# Mutating a nanobody at the surface of a DUF1828 protein

The surface covered by this nanobody is made of strands and adjoining loops, with a little helix at one edge, and it mixes acidic side chains with aromatic and aliphatic ones. It belongs to a DUF1828 domain-containing protein from a Planctomycetaceae bacterium. All structures and outcomes here are predictions drawn from modeled interfaces, and none is measured.

Target sequence: MAVASNPDQIREQWRARLTDLIGQIQNWANNLGWATRQIDVSVDDSELGRYSLPALLIQEGGIRILVEPVTHSAPGADGVVDLYLMPGYDDIASLYSIEGDWKLHYMFPGTSAVATIRDAESKSLTCDSLREVLDEMKKNAV

Starting nanobody: QVQLQESGGGLVQAGGSLRLSCAASGSTEFIRSMGWYRQAPGKQREFVAISRILRKYYAGSVKGRFTISRDNAKNTVYLQMNSLEPEDTAVYYCNVIAGVSKYWGQGTQVTVSA

In silico complex, binder last:
Amino acid sequence: MAVASNPDQIREQWRARLTDLIGQIQNWANNLGWATRQIDVSVDDSELGRYSLPALLIQEGGIRILVEPVTHSAPGADGVVDLYLMPGYDDIASLYSIEGDWKLHYMFPGTSAVATIRDAESKSLTCDSLREVLDEMKKNAV
Amino acid sequence: QVQLQESGGGLVQAGGSLRLSCAASGSTEFIRSMGWYRQAPGKQREFVAISRILRKYYAGSVKGRFTISRDNAKNTVYLQMNSLEPEDTAVYYCNVIAGVSKYWGQGTQVTVSA
Repeated sequence: MAVASNPDQIREQWRARLTDLIGQIQNWANNLGWATRQIDVSVDDSELGRYSLPALLIQEGGIRILVEPVTHSAPGADGVVDLYLMPGYDDIASLYSIEGDWKLHYMFPGTSAVATIRDAESKSLTCDSLREVLDEMKKNAV
Repeated sequence: QVQLQESGGGLVQAGGSLRLSCAASGSTEFIRSMGWYRQAPGKQREFVAISRILRKYYAGSVKGRFTISRDNAKNTVYLQMNSLEPEDTAVYYCNVIAGVSKYWGQGTQVTVSA
């Protein structure tokens, strides 16, 4: 596996990882009964400049959840993606790429607040862990 | 734990400008977003603007008039509010997401007189 060493390689590897993740989330969300649409978002990265990345809109009725890249690099993770209930940014689930695995964190009722990714309670991303988050966000939207 | 210090509110005439500031301190290793919400008396808190790592977002009612910016070296977010209207009168709350946790400021009053 080649190590990315220049901005073009970093952007392309990040885009490829996001494309795979979003495709998997899309398939699971569709099977769970949600309508989905892949979209492109323009980003302005202080390190990598301006470019385009994939995102995913997950919808049911008037409920809209956006799957959106946060950063290609963070303390304790080599990628961060959010899923959040629109139009605000109060109800957020976060995906962290740690050692080749996407870990899903969400503040379910009773969860203790922490400030670091390493201290956060999380689960591996699966169809079931995604379903749990989508179900809770659906409750919060009404 | 993150501590937030807001400043810059006040009284201004319609058409005027104000600049809000919010500085984050403490456990600031990974600040994912910094932004502003507001709440007018008798109304629900509403989204105003947020600056995430890669993108900025604005409520429709403030787009074109308000500009959000960050100084990452100081962990400080700013809201430049131009062309203020009486309807912008509210308590403005700083919101910061660090790691997986959300933090709120105490609020700063903005009053726009006719």

Residues are numbered sequentially along each chain, without an antibody numbering scheme. Mutations are always in the binder, and each design is made from, and compared with, the best design so far, initially the starting nanobody.

## 1. R32A, Y57F and S101H

With R32A, Y57F and S101H, computed binding goes down sharply. In the binder's CDR1, R32 forms a salt bridge with target D82 and a hydrogen bond to target S94, and alanine can make neither. In CDR2, phenylalanine still lies against target E68 and Y89 but lacks the hydroxyl that bonds to E68. In CDR3, histidine trades a bond to the target V114 backbone for contact with target M107 and I117. The lost polar bonds probably matter, though their shares cannot be separated.

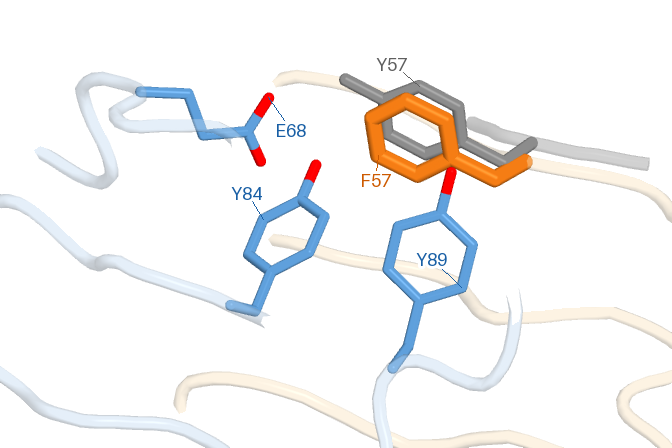
Y57F is shown with target E68, Y84 and Y89, with the old side chain gray, the new one orange and target residues blue. Only one of the repeated predictions is pictured each time, with dashes for its possible hydrogen bonds; the text counts only contacts that most of the models share.

## 2. I50L, V100S and S101K

The combination of I50L, V100S and S101K scores level with the starting nanobody and is not kept. Leucine preserves the CDR2 contact with target Y89. In CDR3, serine gives up much of valine's nonpolar contact with target Y96, V114 and A120, but hydrogen-bonds to target H105 and the V114 backbone. Lysine rests against target A113 and bonds to V114 through its main chain. The new bonds may offset the lost packing.

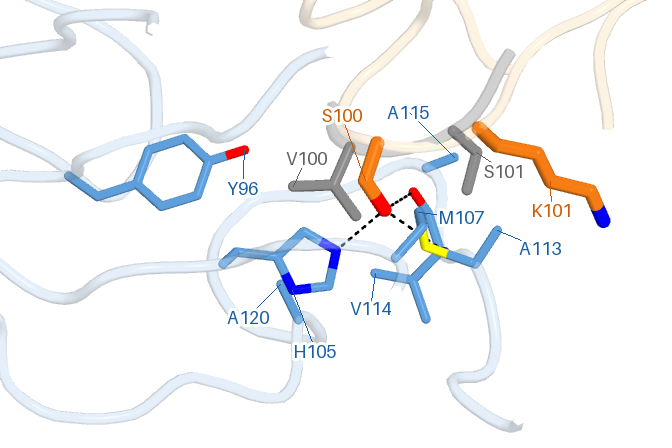
V100S and S101K appear with target Y96, H105, A113, V114 and A120.

## 3. S27W

S27W leaves computed binding essentially unchanged, so the starting sequence stays. This CDR1 serine only grazes target A115, and tryptophan finds no lasting partner. Nearby, binder E29 moves from target P75 toward T116 and I117, while binder V100 loses some packing. A large ring seems to add little at this edge.

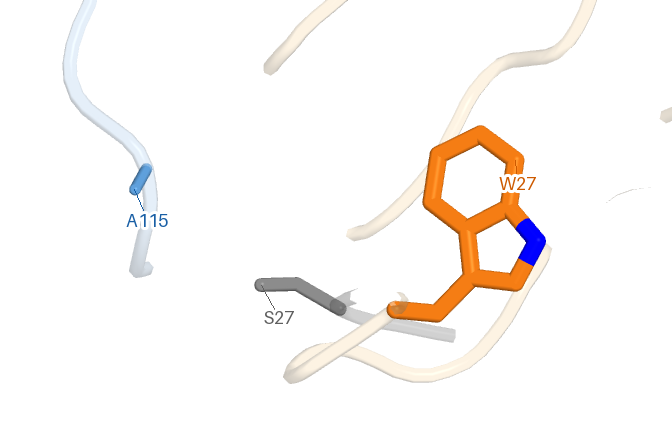
S27W is shown beside target A115.

## 4. R32N, L54G and R55T

Together, R32N, L54G and R55T rank lower than the starting nanobody. Asparagine bonds to target Y96 in place of D82 and S94. In CDR2, glycine keeps the main-chain bond to target D44 but loses leucine's contact with target V43, D45 and V70. Threonine hydrogen-bonds to target E68, where arginine makes a salt bridge and also reaches target V41, S42 and V43. Losing both charge pairing and nonpolar contact plausibly explains the decline.

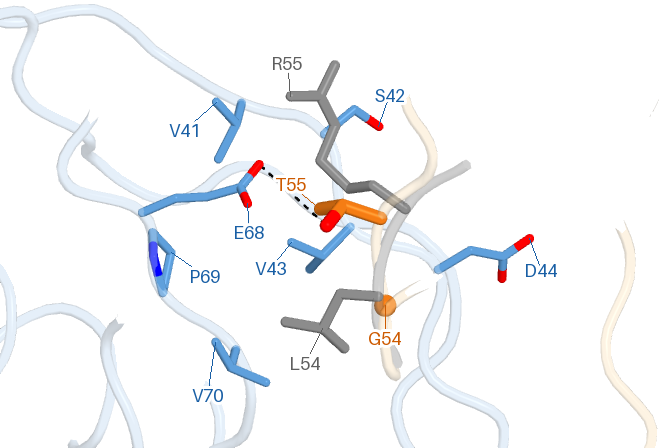
L54G and R55T are drawn with target V41, S42, V43, D44, E68 and V70.

## 5. S27L and I50E

Computed binding goes down with S27L and I50E. Leucine, like tryptophan before it, does not engage the target. Glutamate still lies against target Y89, but places a negative charge where isoleucine offers a nonpolar surface, which may be costly near an acidic patch. Binder F30 also loses contact with target T71 and V80, so the cause is uncertain.

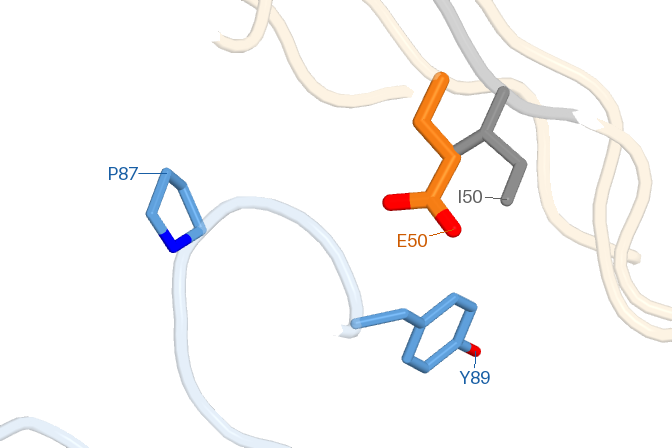
I50E appears with target P87 and Y89.

## 6. I53L

I53L neither raises nor lowers the ranking appreciably and is not carried forward. Both side chains sit in CDR2 against target V70 and T71. The site appears to accept either branching pattern in a nonpolar residue of this size.

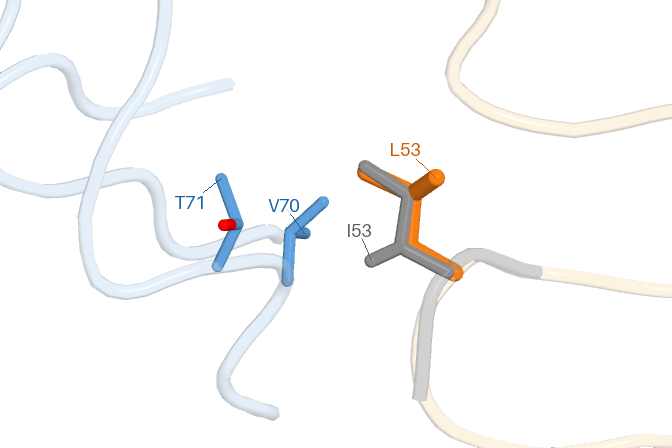
I53L is shown against target V70 and T71.

## 7. F30V, R52L and Y57K

The set F30V, R52L and Y57K is computed to be unfavorable. In CDR1, the binder's F30 ring spans target T71, A74, P75, V80 and I117, contacts that the smaller valine does not sustain. In CDR2, leucine still touches target Y84 but loses arginine's hydrogen bond to it and the salt bridges to target E68 and D82. Lysine at 57 forms its own bridge to E68, apparently too little compensation, and the nanobody shifts on the target.

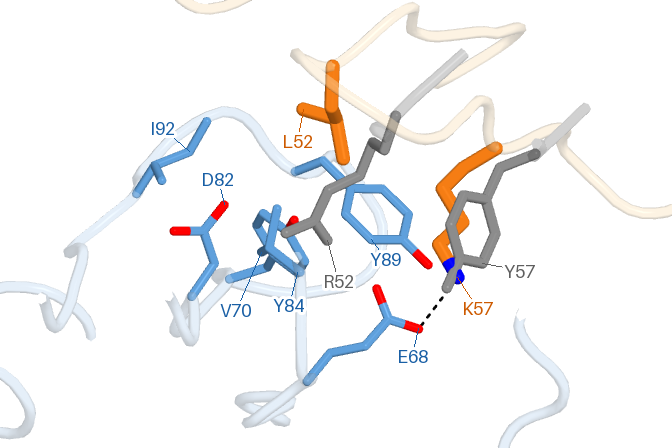
R52L and Y57K are drawn with target E68, D82, Y84 and Y89.

## 8. R52K and K102R

With R52K and K102R, computed binding goes up, and this becomes the best design so far. Lysine at 52 gives up the bridge to target D82, keeps its bonds to target E68 and Y84, and adds contact with target Y89. In CDR3, arginine bonds to the backbone of both target Y89 and D90, whereas lysine reaches only D90. Both mutations preserve positive charge and further engage the Y89 loop, and either could account for the gain.

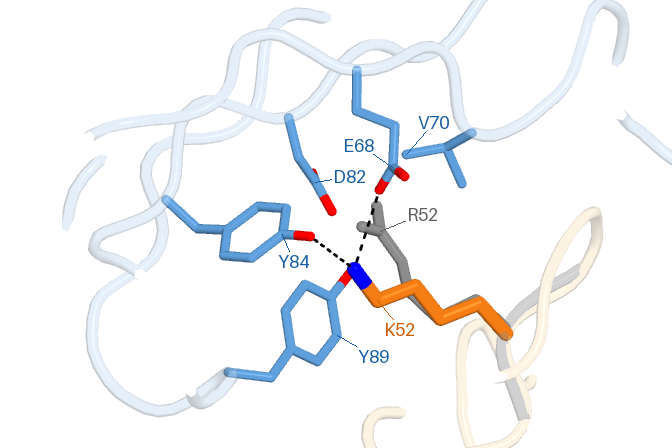
R52K is shown with target E68, D82, Y84 and Y89.

## 9. E29Q, K52W and R55F

Adding E29Q, K52W and R55F gives a design that ranks far lower than design 8. No reliable binding arrangement emerges, so the new contacts cannot be described. Beforehand, binder E29 only brushes target P75, while binder K52 and R55 both pair with target E68. Replacing these cations with bulky rings probably deprives that carboxylate of partners and may crowd the interface.

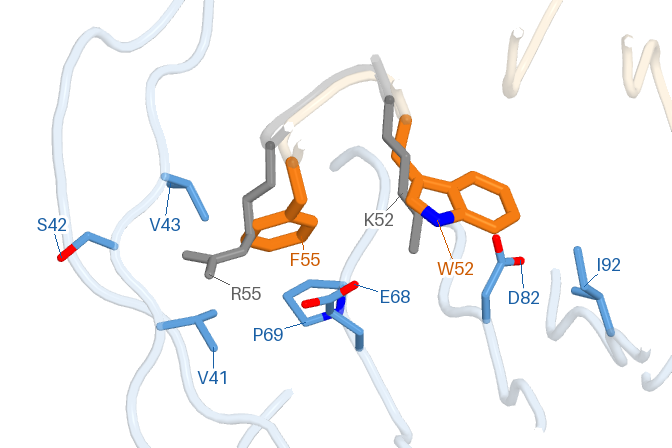
R55F and K52W appear with target V41, V43, E68 and D82.

## 10. V100T

V100T scores about even with design 8, which remains the reference. Threonine resembles valine in shape and stays against target Y96 and H105, although contacts with target V114, I117 and A120 fall away, as does the bridge from binder R55 to target E68. Like the earlier serine, it suggests that this position tolerates a small polar side chain.

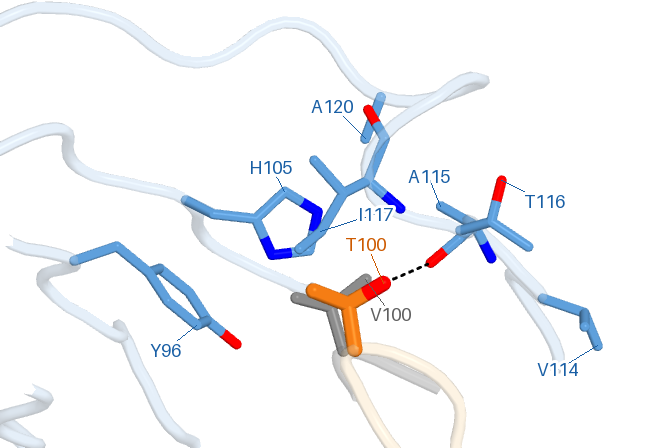
V100T is drawn with target Y96, H105, V114, I117 and A120.

## 11. I50L, I53D and G99V

I50L, I53D and G99V are together computed to be strongly unfavorable. Leucine again maintains contact with target Y89. Aspartate replaces isoleucine's contact with target T71 with a negative charge near target D45, a likely source of repulsion. In CDR3, valine gains contact with target T116 and I117 and a main-chain bond to target Y96, but could strain a loop shaped around glycine. Since I50L also appears in a neutral design, the other mutations are the likelier causes.

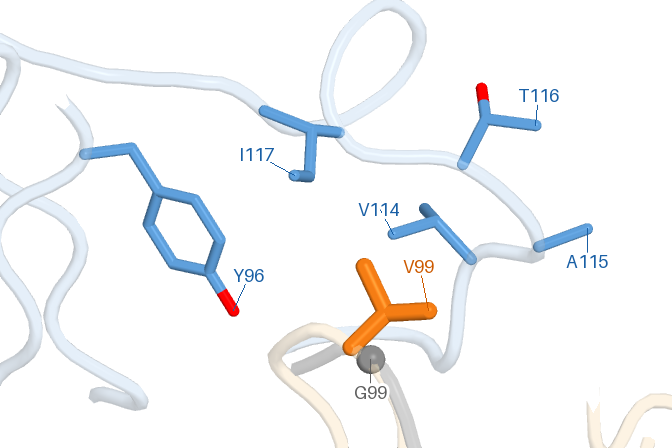
G99V is shown with target Y96, A115, T116 and I117.

## 12. E29D, I53N and Y103R

The design carrying E29D, I53N and Y103R scores far below design 8. Aspartate, like glutamate, only skims target P75, and neither residue at CDR3 position 103 makes a persistent contact. Asparagine lies against target V70, whereas isoleucine meets T71. A polar amide may suit that spot poorly, but the contacts do not explain so large a drop.

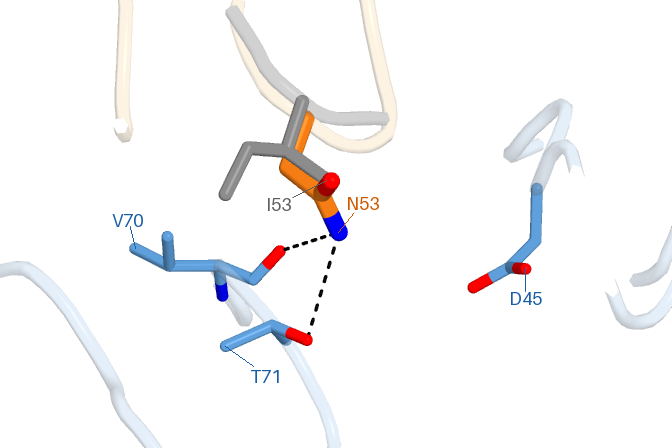
I53N appears with target D45, V70 and T71.

## 13. S33L and R102S

The pair S33L and R102S ranks lower than design 8. Serine at binder position 33, in CDR1, touches target Y89, while leucine only grazes target Y84 and I92. Serine at 102 loses arginine's bonds to the backbone of target Y89 and D90, and the binder's framework residue Y37 loses its bonds to those residues too. Despite some new contacts nearby, a looser hold on this loop is a reasonable explanation.

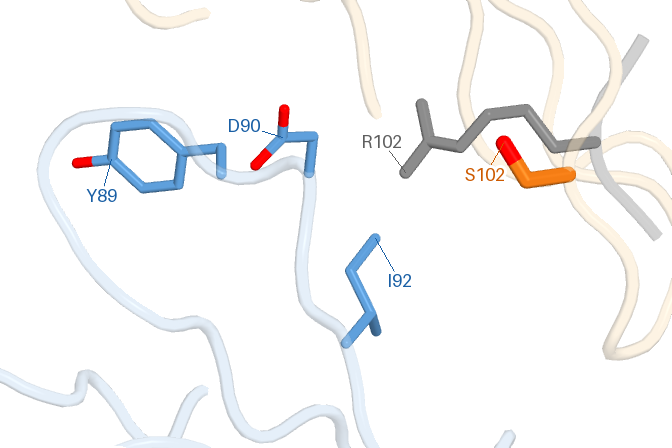
R102S is drawn with target Y89, D90 and I92.

## 14. E29D, R55Q and R102I

Computed binding goes down when E29D, R55Q and R102I are combined. Aspartate loses a marginal contact with target P75. Glutamine cannot form the salt bridge to target E68 and only brushes the strand at target V41 to V43. Isoleucine has no side-chain donor for the backbone of target Y89 and D90. The loss of both arginines is the likeliest cause.

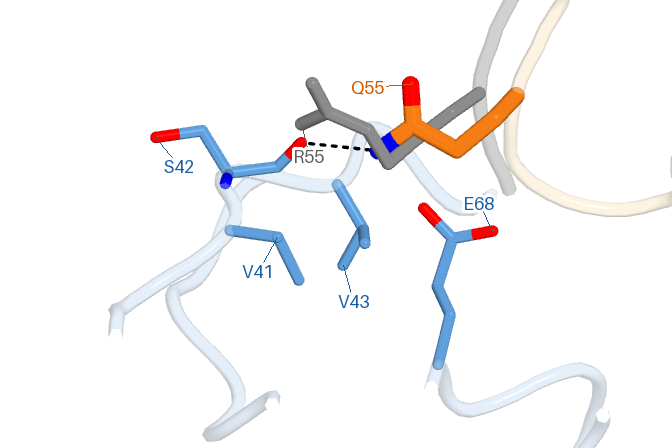
R55Q is shown with target V41, S42, V43 and E68.

## 15. K56T

K56T scores above design 8 and becomes the best design so far. Neither lysine nor threonine at this CDR2 position makes a lasting contact with the target. The only new contact is elsewhere, between binder I97 and target M107. An indirect effect on loop shape is possible, but the contacts do not establish why the score improves.

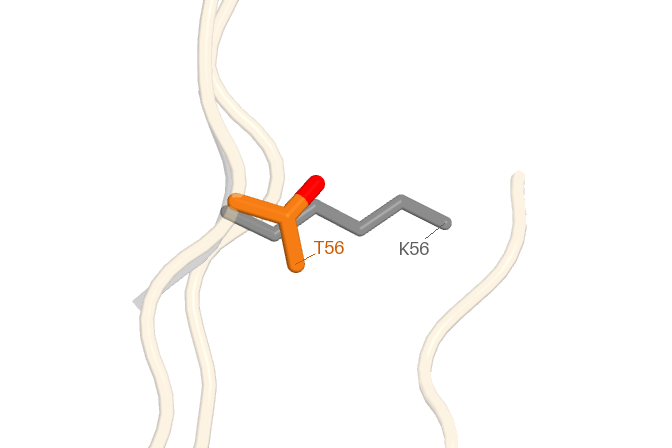
K56T is shown with no target residue close enough to be drawn.

## 16. R32K, Y57A and Y58T

R32K, Y57A and Y58T together rank higher than design 15, and all are carried forward. Lysine keeps the bonds to target D82 and S94 and adds close contact with target V70 and D82. Alanine gives up tyrosine's bond to target E68 and touches target Y89, so that hydroxyl is dispensable here. CDR2 position 58 stays out of contact. Elsewhere, binder E29 gains a salt bridge to target R118 and binder F30 regains target V80, while binder Y37 loses target D90. This comparison alone cannot apportion the gain.

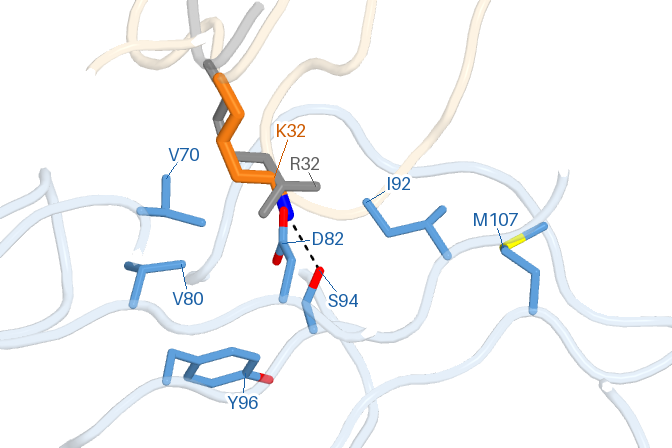
R32K appears with target V70, V80, D82 and S94.

## 17. K32R

The reversal K32R is computed to be unfavorable, so design 16 stands. Arginine retains the bonds to target D82 and S94 and adds one to target Y96, but lacks lysine's packing against target V70 and D82. The bridge from binder E29 to target R118 disappears, as do the contacts of binder A98 and Y103 with target A115. This single change isolates a preference for lysine in this background, perhaps because its smaller tip lets the neighboring loops settle closer.

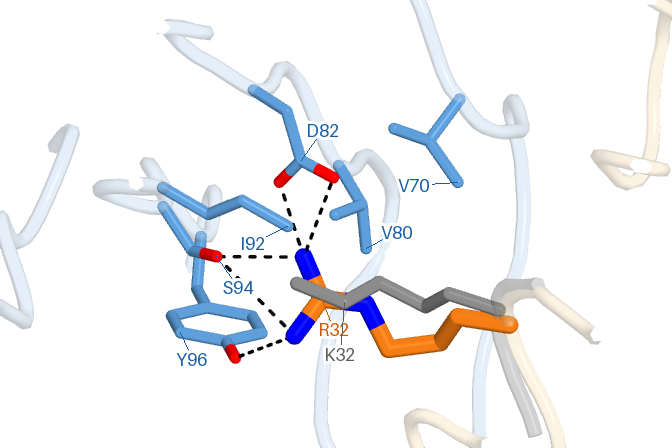
K32R is drawn with target V70, D82, S94 and Y96.

## 18. R55K

R55K leaves computed binding about where it is and is not adopted. In design 16, binder R55 lies against target E68 and forms a salt bridge with it. Lysine keeps the bridge, which suggests that the charge matters more than the group carrying it.

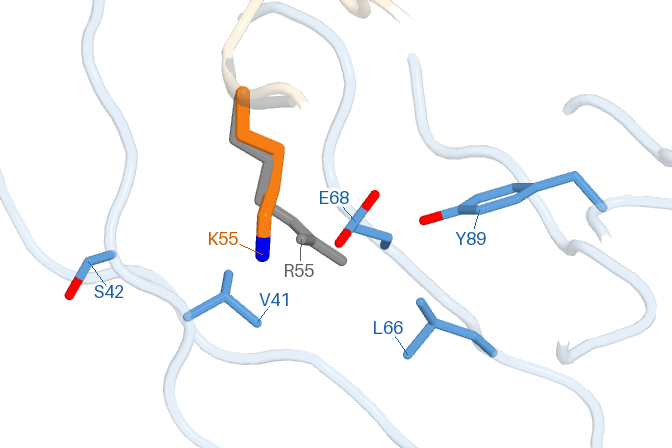
R55K is shown with target L66, E68 and Y89.

## The final design and the preferences of the target

The best design overall is design 16, which carries R32K, R52K, K56T, Y57A, Y58T and K102R. It ranks far higher than the starting nanobody, and its interface is predicted with confidence.

Final sequence: QVQLQESGGGLVQAGGSLRLSCAASGSTEFIKSMGWYRQAPGKQREFVAISKILRTATAGSVKGRFTISRDNAKNTVYLQMNSLEPEDTAVYYCNVIAGVSRYWGQGTQVTVSA

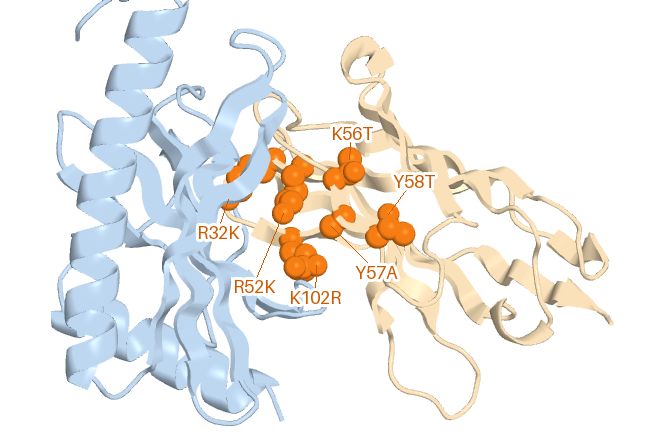
The whole final complex is shown with the target pale blue, the binder pale orange and the side chains that differ from the start as orange spheres.

The predictions favor positive charges facing the target's acidic residues. Target D82 is best served by lysine at binder position 32, and target E68 by lysine at 52 with arginine or lysine at 55. Arginine at binder position 102 and framework Y37 supply hydrogen bonds to the backbone of the target's Y89 loop.

Around these polar anchors, the favored designs keep nonpolar contacts. Binder F30 covers the patch around target P75 and V80, binder F47 and I50 meet target Y89, and isoleucine or leucine at 53, together with binder L54, covers the region of target V43, V70 and T71. In CDR3, the best design retains G99, bonded to the target A115 backbone, and valine at 100, where threonine is also tolerated. Threonine is favored at binder position 56 for unclear reasons, and 57 can be as small as alanine.

The predictions argue against removing the positive charge at binder positions 32, 52, 55 or 102, placing acids at 50 or 53, making 53 polar, or shrinking F30 and L54. These cautions come from designs with several mutations, so they are less certain than the preferences isolated at positions 32 and 56.